Reshaping a nanobody against a Spo0E family protein

The surface this nanobody covers is largely helical, with exposed isoleucines and leucines flanked by charged side chains. It belongs to an aspartyl-phosphate phosphatase Spo0E family protein from Blautia producta.

Target sequence: MFPYAYRTQQEEEAERTRSVAMRDKELEIRIEDARQRLDRAITEKRGMQTIMALSQILDRLIEEHICINQNNAELVG

Starting nanobody: QVQLVESGGGLVQAGGSLRLSCAASGSTSGIDAMGWYRQAPGKQRELVAAIFISGRIKYADSVKGRFTLSRDNAKNTVYLQMNSLKPEDTAVYYCNVYVGGFYWGQGTQVTVSS

Predicted complex (target, then binder):
């Protein structure tokens, strides 16, 4: 019975790379959804307060994506 | 498909100024962010400044008060005015845009001599 699994450094690095790629893709999906909500609000003329709020949501998602990509530029080509 | 054209890098004395330009062309509708990153030898690439679709600008703490990012929306161009330059600002500076993904310029060298 193996109560604790030991992994090599290569296995840990590969898992980190896959985890970053998954989070990166999830953020891209959330960014696209936020972009669509913003575009819809503009088309529907829902007012400047609503448009600004949706723009700020989009900004924050892209900022998070920047942070992830800045930390992992060496791992993702 | 976006092309980025960078200019304005070079050699400058400490305390001096440079202005970088980055013009985006091609499929530029839907650009949600534009900005500048830099990478010094042996260091990770780091954000210097970005302007987002809301108009909000984010600066790295190390450049606040010295660098100013601006955008000409009609030309899809961003400018980075770099004042009070320090040797620590020496790096390759990369223009970046977000449009369904990140697109990068080829980089321009900035060298600040003491």
């Amino acid at each position: 019975m193996f109560p604790y699994a030991y992994r090599t450094q290569q296995e840990e690095e590969a898992e980190r790379t896959r985890s970053v790629a998954m989070r990166d893709k999830e953020l891209e999906i959330r960014i696209e959804d936020a972009r669509q909500r913003l575009d819809r609000a503009i088309t529907e003329k829902r007012g400047m307060q609503t448009i600004m709020a949706l723009s700020q949501i989009l900004d924050r998602l892209i900022e998070e994506h920047i942070c992830i990509n800045q930390n992992n530029a060496e791992l993702v080509g | 498909q976006v092309q980025l054209v960078e200019s304005g890098g070079g050699l400058v004395q400490a305390g001096g100024s440079l202005r970088l330009s980055c013009a985006a062309s091609g499929s530029t509708s839907g650009i949600d962010a534009m900005g500048w990153y830099r990478q010094a030898p042996g260091k990770q690439r780091e954000l210097v400044a970005a302007i987002f679709i809301s108009g909000r600008i984010k600066y790295a703490d190390s450049v606040k008060g010295r660098f100013t990012l601006s955008r000409d929306n009609a030309k899809n161009t961003v400018y980075l005015q770099m004042n009070s330059l320090k040797p620590e600002d020496t790096a390759v500076y990369y223009c970046n845009v977000y449009v369904g993904g990140f697109y990068w310029g080829q980089g321009t060298q900035v060298t600040v001599s003491s």

Every structure and every verdict on binding here comes from computation, and none from measurement. Numbering runs sequentially along each chain, without an antibody scheme. Edited residues are always the binder's, and the partners they touch are the target's. Each mutant is built on the running best and compared with it.

1. G100Y puts an aromatic ring on a CDR3 glycine that has no steady contact with the target. The mutant is predicted to bind worse. Tyr100 does pack against Glu32, but a ring may be a poor partner for a carboxylate that prefers water or a positive charge.

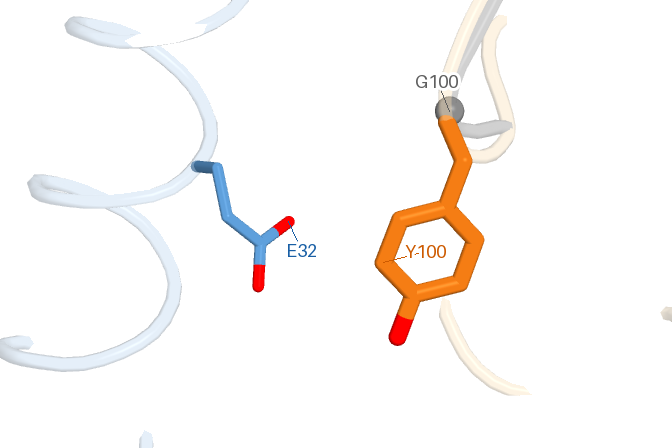
G100Y beside target Glu32, with the old side chain gray, the new one orange and target residues blue. Throughout, dashed lines are the polar contacts of just the one model drawn; only those that persist from model to model count as bonds in the text.

2. D32Q+I53V+S54A+F102Y touches all three CDRs. Asp32 forms a salt bridge with Arg35, Ile53 and Ser54 hydrogen-bond to Asp59, and Phe102 rests on His65, Ile66 and Asn69. Together the edits are predicted to impair binding severely. The model cannot place the binder reliably, and no single edit can be blamed.

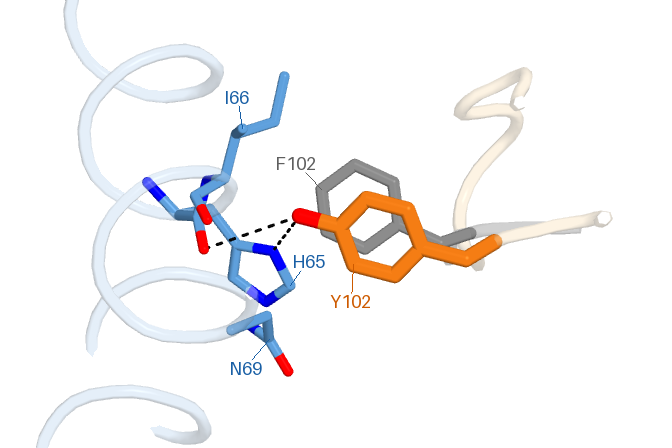
F102Y with target His65, Ile66 and Asn69.

3. I53Q makes a greasy CDR2 residue polar. Ile53 packs on Leu38, Ser55 and Leu58, and its backbone bonds to Asp59. This mutant is predicted to bind worse. Gln53 only grazes those partners, and the binder's Ser54 loses its backbone bond to Asp59, although its Arg56 gains a salt bridge there. An amide probably seats the loop poorly against the leucines.

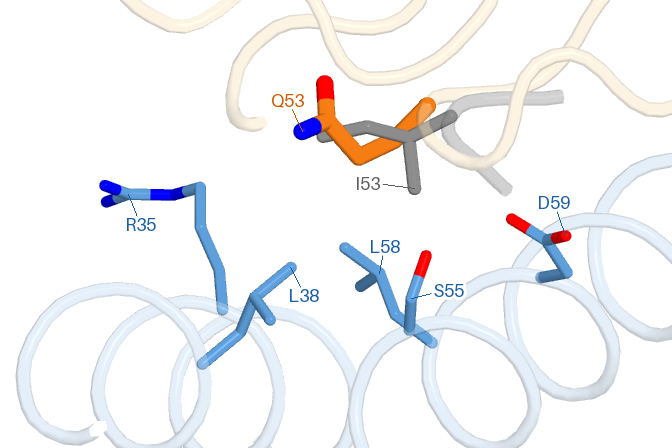
I53Q with target Arg35, Leu38, Ser55, Leu58 and Asp59.

4. Y98M replaces the CDR3 ring lying on Ile31, Ile62 and His65. The swap is predicted to impair binding greatly, and no dependable pose emerges. Methionine is hydrophobic too, so the site may need tyrosine's broad, rigid shape or its hydroxyl.

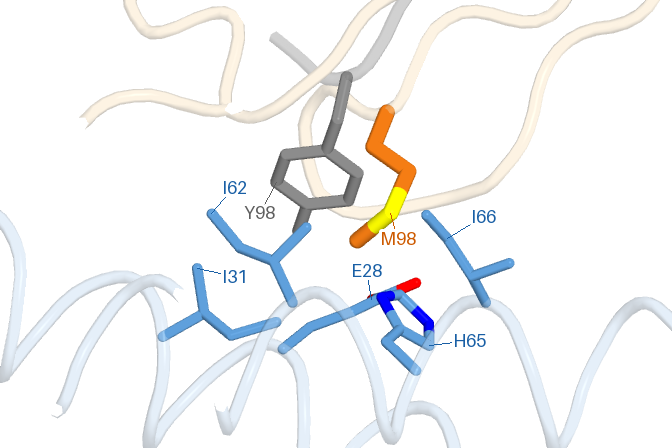
Y98M with target Ile31, Ile62 and His65.

5. D32A+I53M+S54G+F102Y removes the carboxylate facing Arg35 and the hydroxyl bonded to Asp59, while changing the residues that cover Leu58 and His65. The result is predicted to bind far worse. With its placement uncertain, the individual effects cannot be separated.

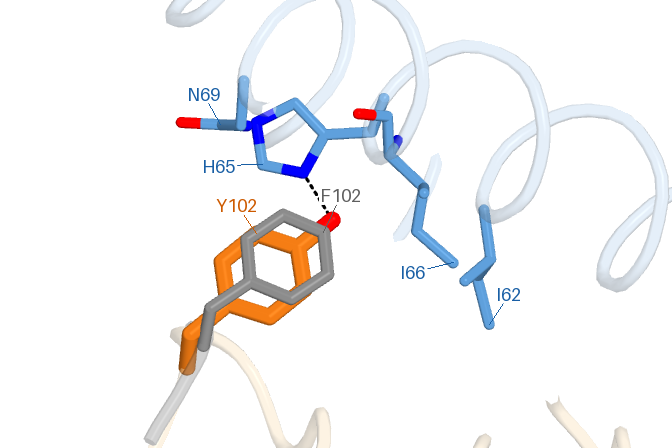
F102Y with target Ile62, His65, Ile66 and Asn69.

6. D32G+S54K+R56K+F102G strips away the side chains touching Arg35 and His65. It also puts lysines in place of Ser54, which bonds to Asp59, and Arg56, which pairs with Glu63 close to the like charge of Arg60. The combination is predicted to bind worse. Again the pose is unresolved, so there are no new contacts to interpret.

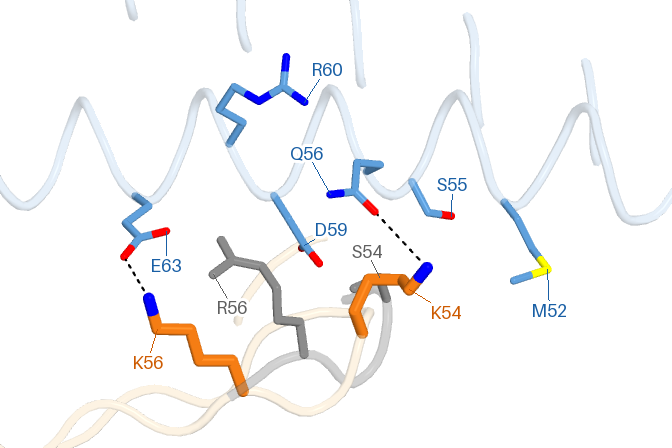
S54K and R56K with target Ser55, Asp59, Arg60 and Glu63.

7. R56P removes the charge that pairs with Glu63 and sits near Arg60. This edit alone is predicted to impair binding badly, leaving no trustworthy pose. The lost salt bridge could be responsible, as could proline's constraint on the CDR2 backbone.

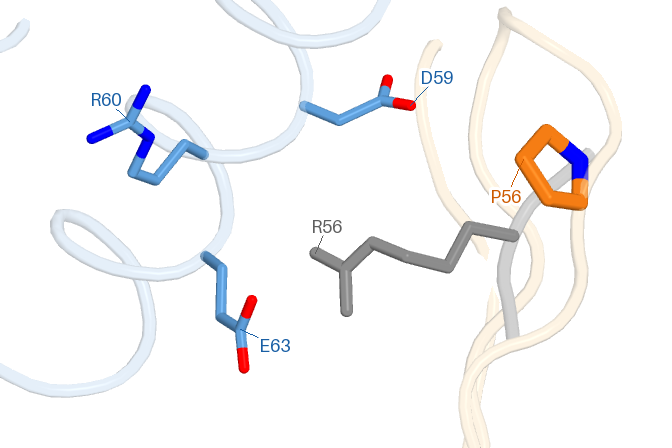
R56P with target Asp59, Arg60 and Glu63.

8. A33E lengthens a CDR1 alanine that only brushes Ile62. The mutant is predicted to bind better and becomes the running best. Glu33 packs on Ile62 and Ile66, and the binder's framework Leu47 now meets Ile66 too. Since its partners are nonpolar, the glutamate probably contributes reach more than charge.

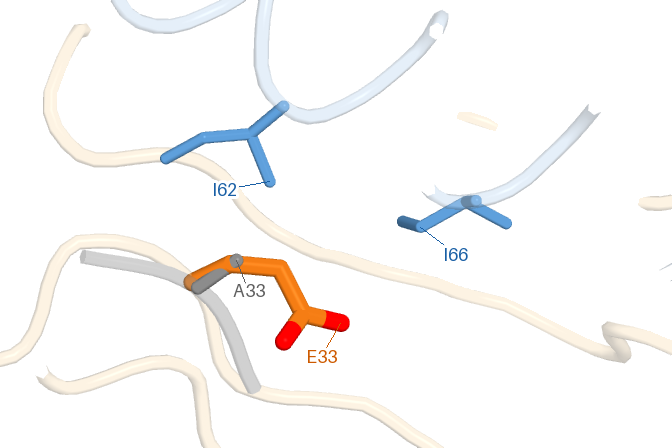
A33E with target Ile62 and Ile66.

9. Y98L puts a branched aliphatic chain where the ring covers Ile31 and Ile62. It is predicted to bind much worse. Leu98 keeps Ile62 but loses Ile31, and the binder's Asp32 and Leu47 slip off Leu58 and Ile66, respectively. As with methionine, hydrophobicity alone seems insufficient.

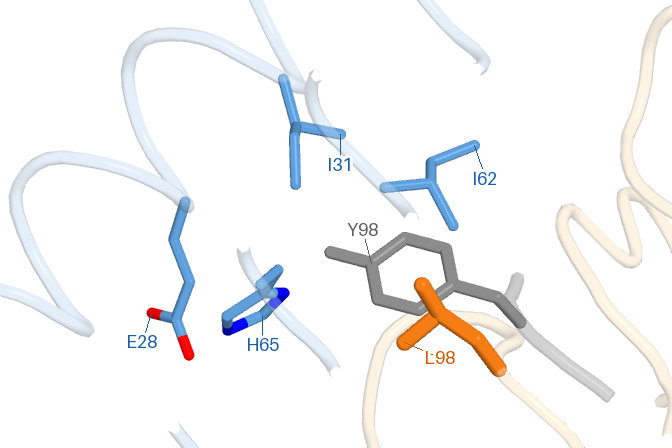
Y98L with target Ile31, Ile62 and His65.

10. G30S+D32L+E33L+V99S changes Asp32, which pairs with Arg35, and Glu33, which lies on Ile62 and Ile66. Gly30 hardly reaches Arg35, and Val99 has no stable partner. The mutant is predicted to bind about as well as the running best, which stays. Leu32 packs on Arg35, Leu58 and Ile62, Leu33 keeps only Ile62, and the serines add little. The salt bridge at position 32 appears dispensable in this setting.

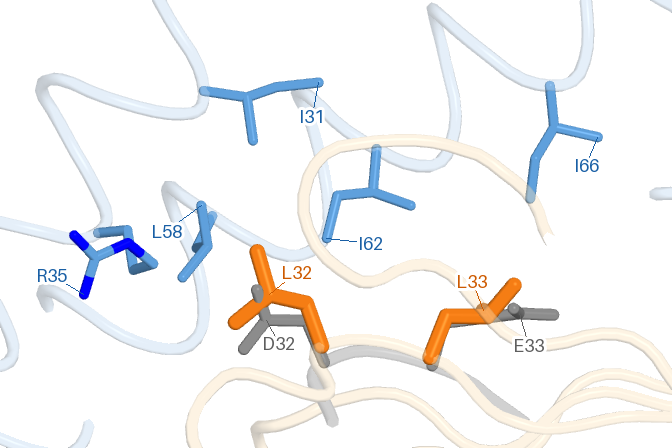
D32L and E33L with target Arg35, Leu58, Ile62 and Ile66.

11. E33L isolates the replacement of the glutamate on Ile62 and Ile66. Predicted binding is essentially unchanged, so Glu33 stays. Leu33 holds Ile62 but not Ile66, which the binder's Tyr37 and Leu47 also leave. The tie supports the idea that covering Ile62 matters more here than charge.

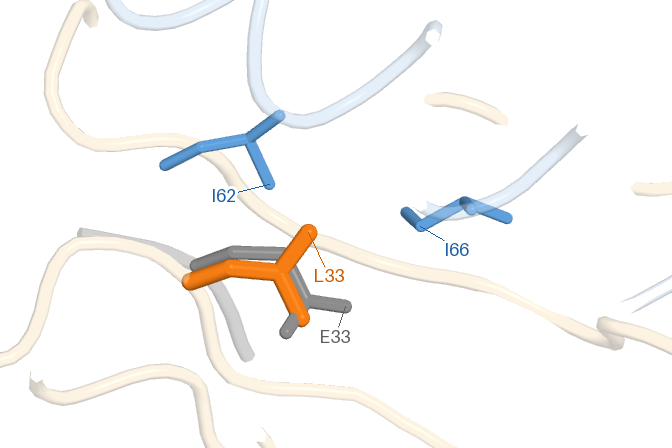
E33L with target Ile62 and Ile66.

12. F52R brings a positive charge to the CDR2 position whose ring spans Asp59, Ile62, Glu63 and Ile66. It is predicted to impair binding sharply, and the model settles on no reliable arrangement. Despite the nearby acids, a flexible cation apparently cannot stand in for an aromatic face.

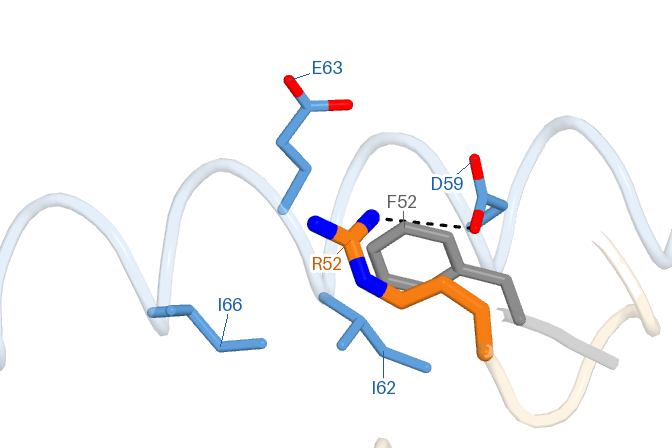
F52R with target Asp59, Ile62, Glu63 and Ile66.

13. D32N+F52Y+I53L+Y98W makes conservative changes to Arg35's salt-bridge partner, the ring over Asp59 and Glu63, the isoleucine on Ser55, and the ring on Ile31 and Ile62. This mutant is predicted to bind far worse. Asn32 loses the salt bridge, Tyr52 leaves Ile62 and Ile66, Leu53 loses Ser55, and the binder's Ser54 gives up its backbone bond to Asp59. Trp98 adds Ile66 and a hydrogen bond to His65, but extra contacts evidently guarantee nothing. Which edit does the damage is unclear.

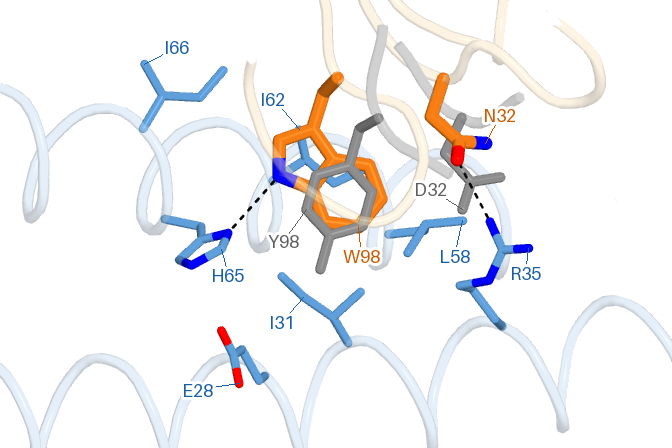
Y98W and D32N with target Ile31, Arg35, Ile62, His65 and Ile66.

14. S54R enlarges the serine that touches Ser55 and bonds to Asp59. The change is predicted to impair binding. Arg54 keeps Ser55 but loses the hydrogen bonds, and the binder's Glu33, Leu47 and Tyr-sized Phe52 ring all come off Ile66. The binder's Arg56 gains a bridge to Asp59, yet a small hydroxyl side chain at position 54 seems to fit this acid better.

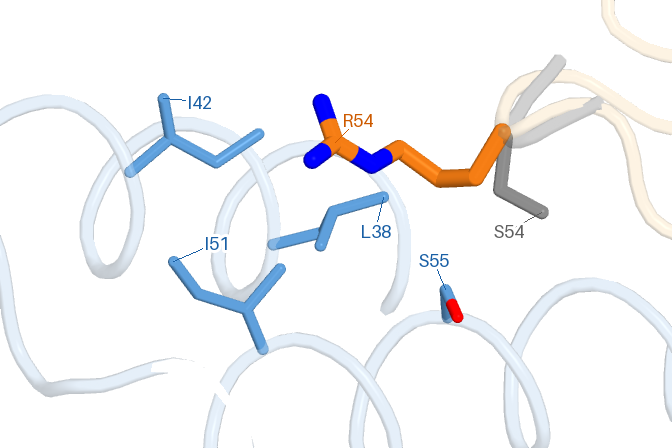
S54R with target Leu38, Ile42, Ile51 and Ser55, the old binder laid onto the new pose.

15. K58H shortens the lysine that packs against Glu63 and forms a salt bridge with it. The mutant is predicted to bind much worse and has no convincing pose. Histidine, mostly neutral, probably lacks both the reach and the charge required.

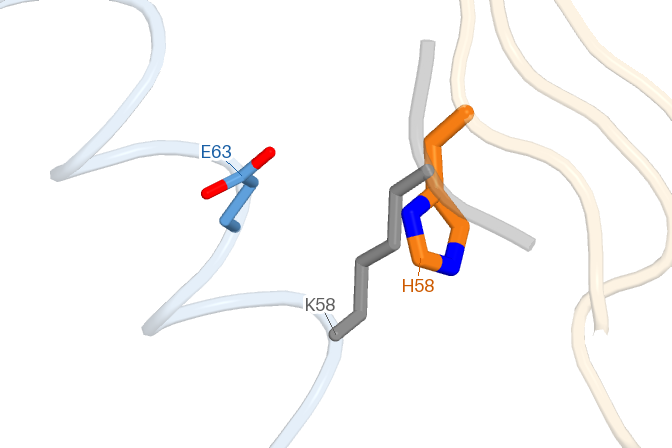
K58H with target Glu63.

16. F52Y, now alone, adds a hydroxyl to the ring on Asp59, Ile62, Glu63 and Ile66. It is predicted to improve binding and joins A33E in the running best. Tyr52 packs on just the two acids, while the binder's Tyr98 gains a hydrogen bond to His65 and its framework Tyr37 and Arg45 engage Gln70. Some packing on Leu58 and Ile66 is lost, so the benefit may come from a shift in how the whole binder sits.

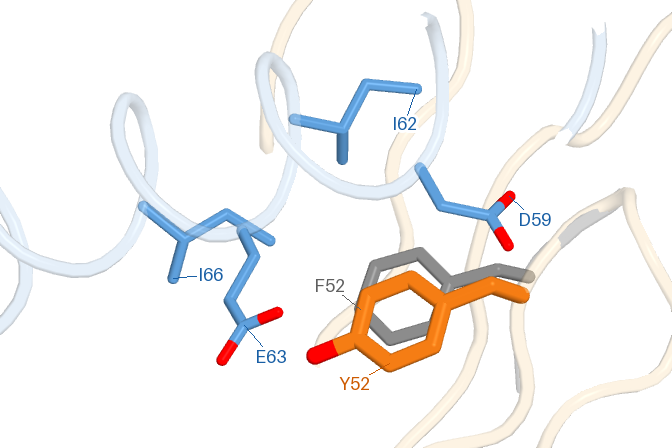
F52Y with target Asp59, Ile62, Glu63 and Ile66.

17. D32I+I53P+G100R+F102M replaces Asp32 at Arg35 and Ile62, Ile53 at Ser55 and Leu58, the unengaged Gly100, and Phe102 at His65, Asn69 and Val76. The set is predicted to bind better and is carried forward whole. Ile32 and Pro53 both pack on Leu58 and Ile62, and Met102 covers His65, Ile66, Asn69 and Leu75. Arg100 forms a salt bridge with Glu32, despite Arg35 nearby. The binder's Arg56 also gains Asp59, and its Val99 backbone bonds to Arg35. Better hydrophobic cover and charge pairing are plausible causes, but no edit can be credited separately.

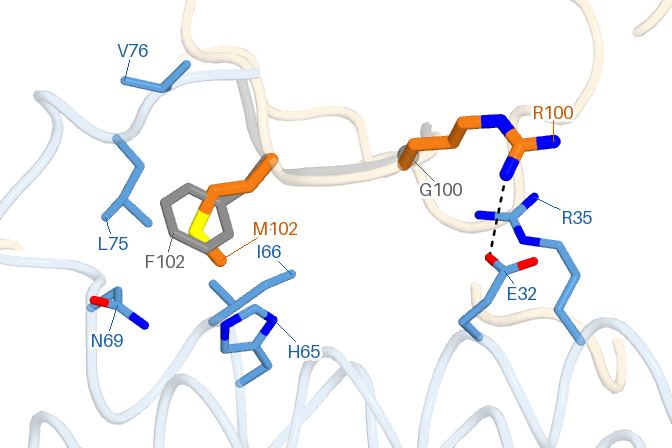
F102M and G100R with target Glu32, Arg35, His65, Ile66, Asn69 and Leu75.

18. G30A+K58P+Y98H+R100S alters the glycine whose backbone now bonds to Arg35, the partners of Glu63 and Glu32, and the tyrosine bonded to His65. It is predicted to impair binding heavily, with no credible pose. Positions 58 and 98 have each proved sensitive alone, making them likely contributors.

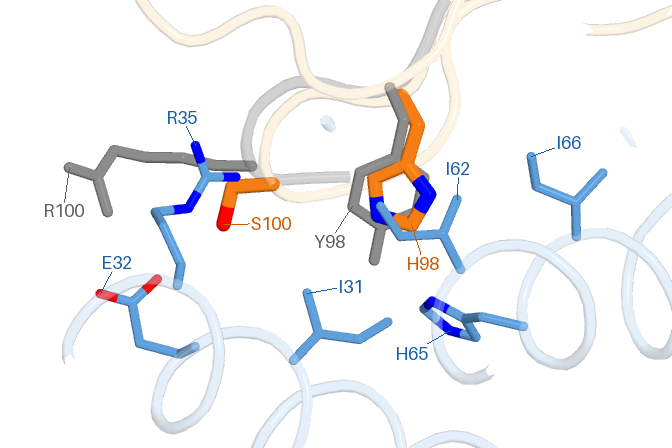
Y98H and R100S with target Ile31, Glu32, Arg35, Ile62 and His65, the mutant laid onto the earlier design's pose.

19. Y52W enlarges the ring on Asp59 and Glu63. The mutant is predicted to bind worse, so Tyr52 stays. Trp52 adds Ile62, but the binder's Met102 loses Leu75. The bulkier ring may nudge the binder out of position, though the contacts do not settle this.

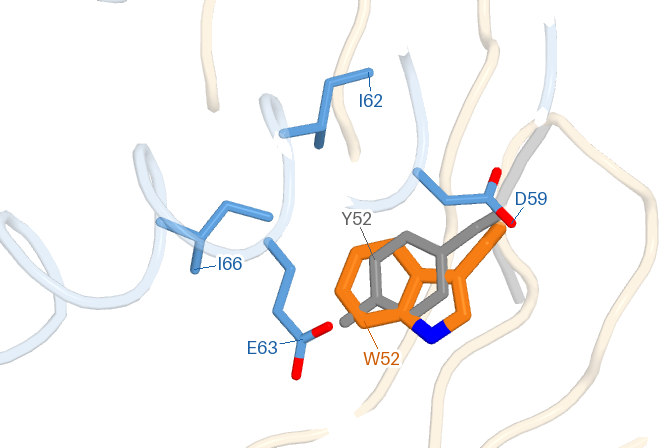
Y52W with target Asp59, Ile62, Glu63 and Ile66.

The best design overall is mutant 17, carrying D32I+A33E+F52Y+I53P+G100R+F102M. It is predicted to bind far better than the start, and its interface is modelled with confidence.

Final nanobody: QVQLVESGGGLVQAGGSLRLSCAASGSTSGIIEMGWYRQAPGKQRELVAAIYPSGRIKYADSVKGRFTLSRDNAKNTVYLQMNSLKPEDTAVYYCNVYVRGMYWGQGTQVTVSS

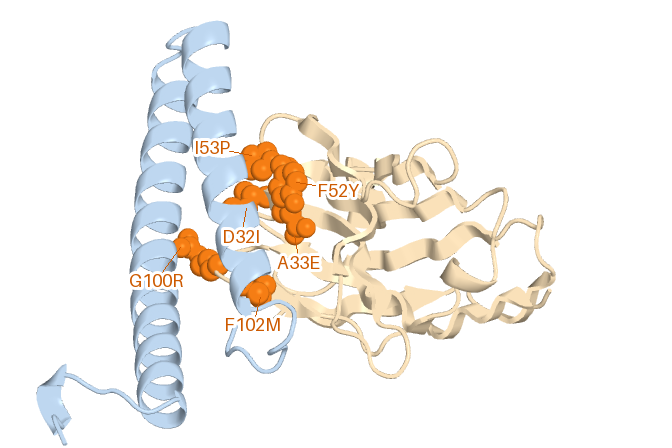
The final complex, with the target pale blue, the binder pale orange and the side chains that differ from the start as orange spheres.

The predictions favor a binder that covers the target's hydrophobic strip of Ile31, Leu58, Ile62 and Ile66. Tyrosine at binder position 98 is central, and position 33 benefits from more reach than alanine offers, with glutamate and leucine about equal. Ile32, Pro53 and Met102 add nonpolar cover, though they are supported only as a group with Arg100.

Along the target's acidic edge, Asp59 and Glu63, the predictions favor tyrosine at binder position 52, a small hydrogen-bonding serine at 54, and long cations at 56 and 58. The binder's Arg100 pairs with target Glu32, while its framework reaches target Gln70 and Asn71. The predictions argue against aliphatic side chains at 98, arginine or tryptophan at 52, glutamine at 53, arginine at 54, proline at 56, histidine at 58 and tyrosine at 100.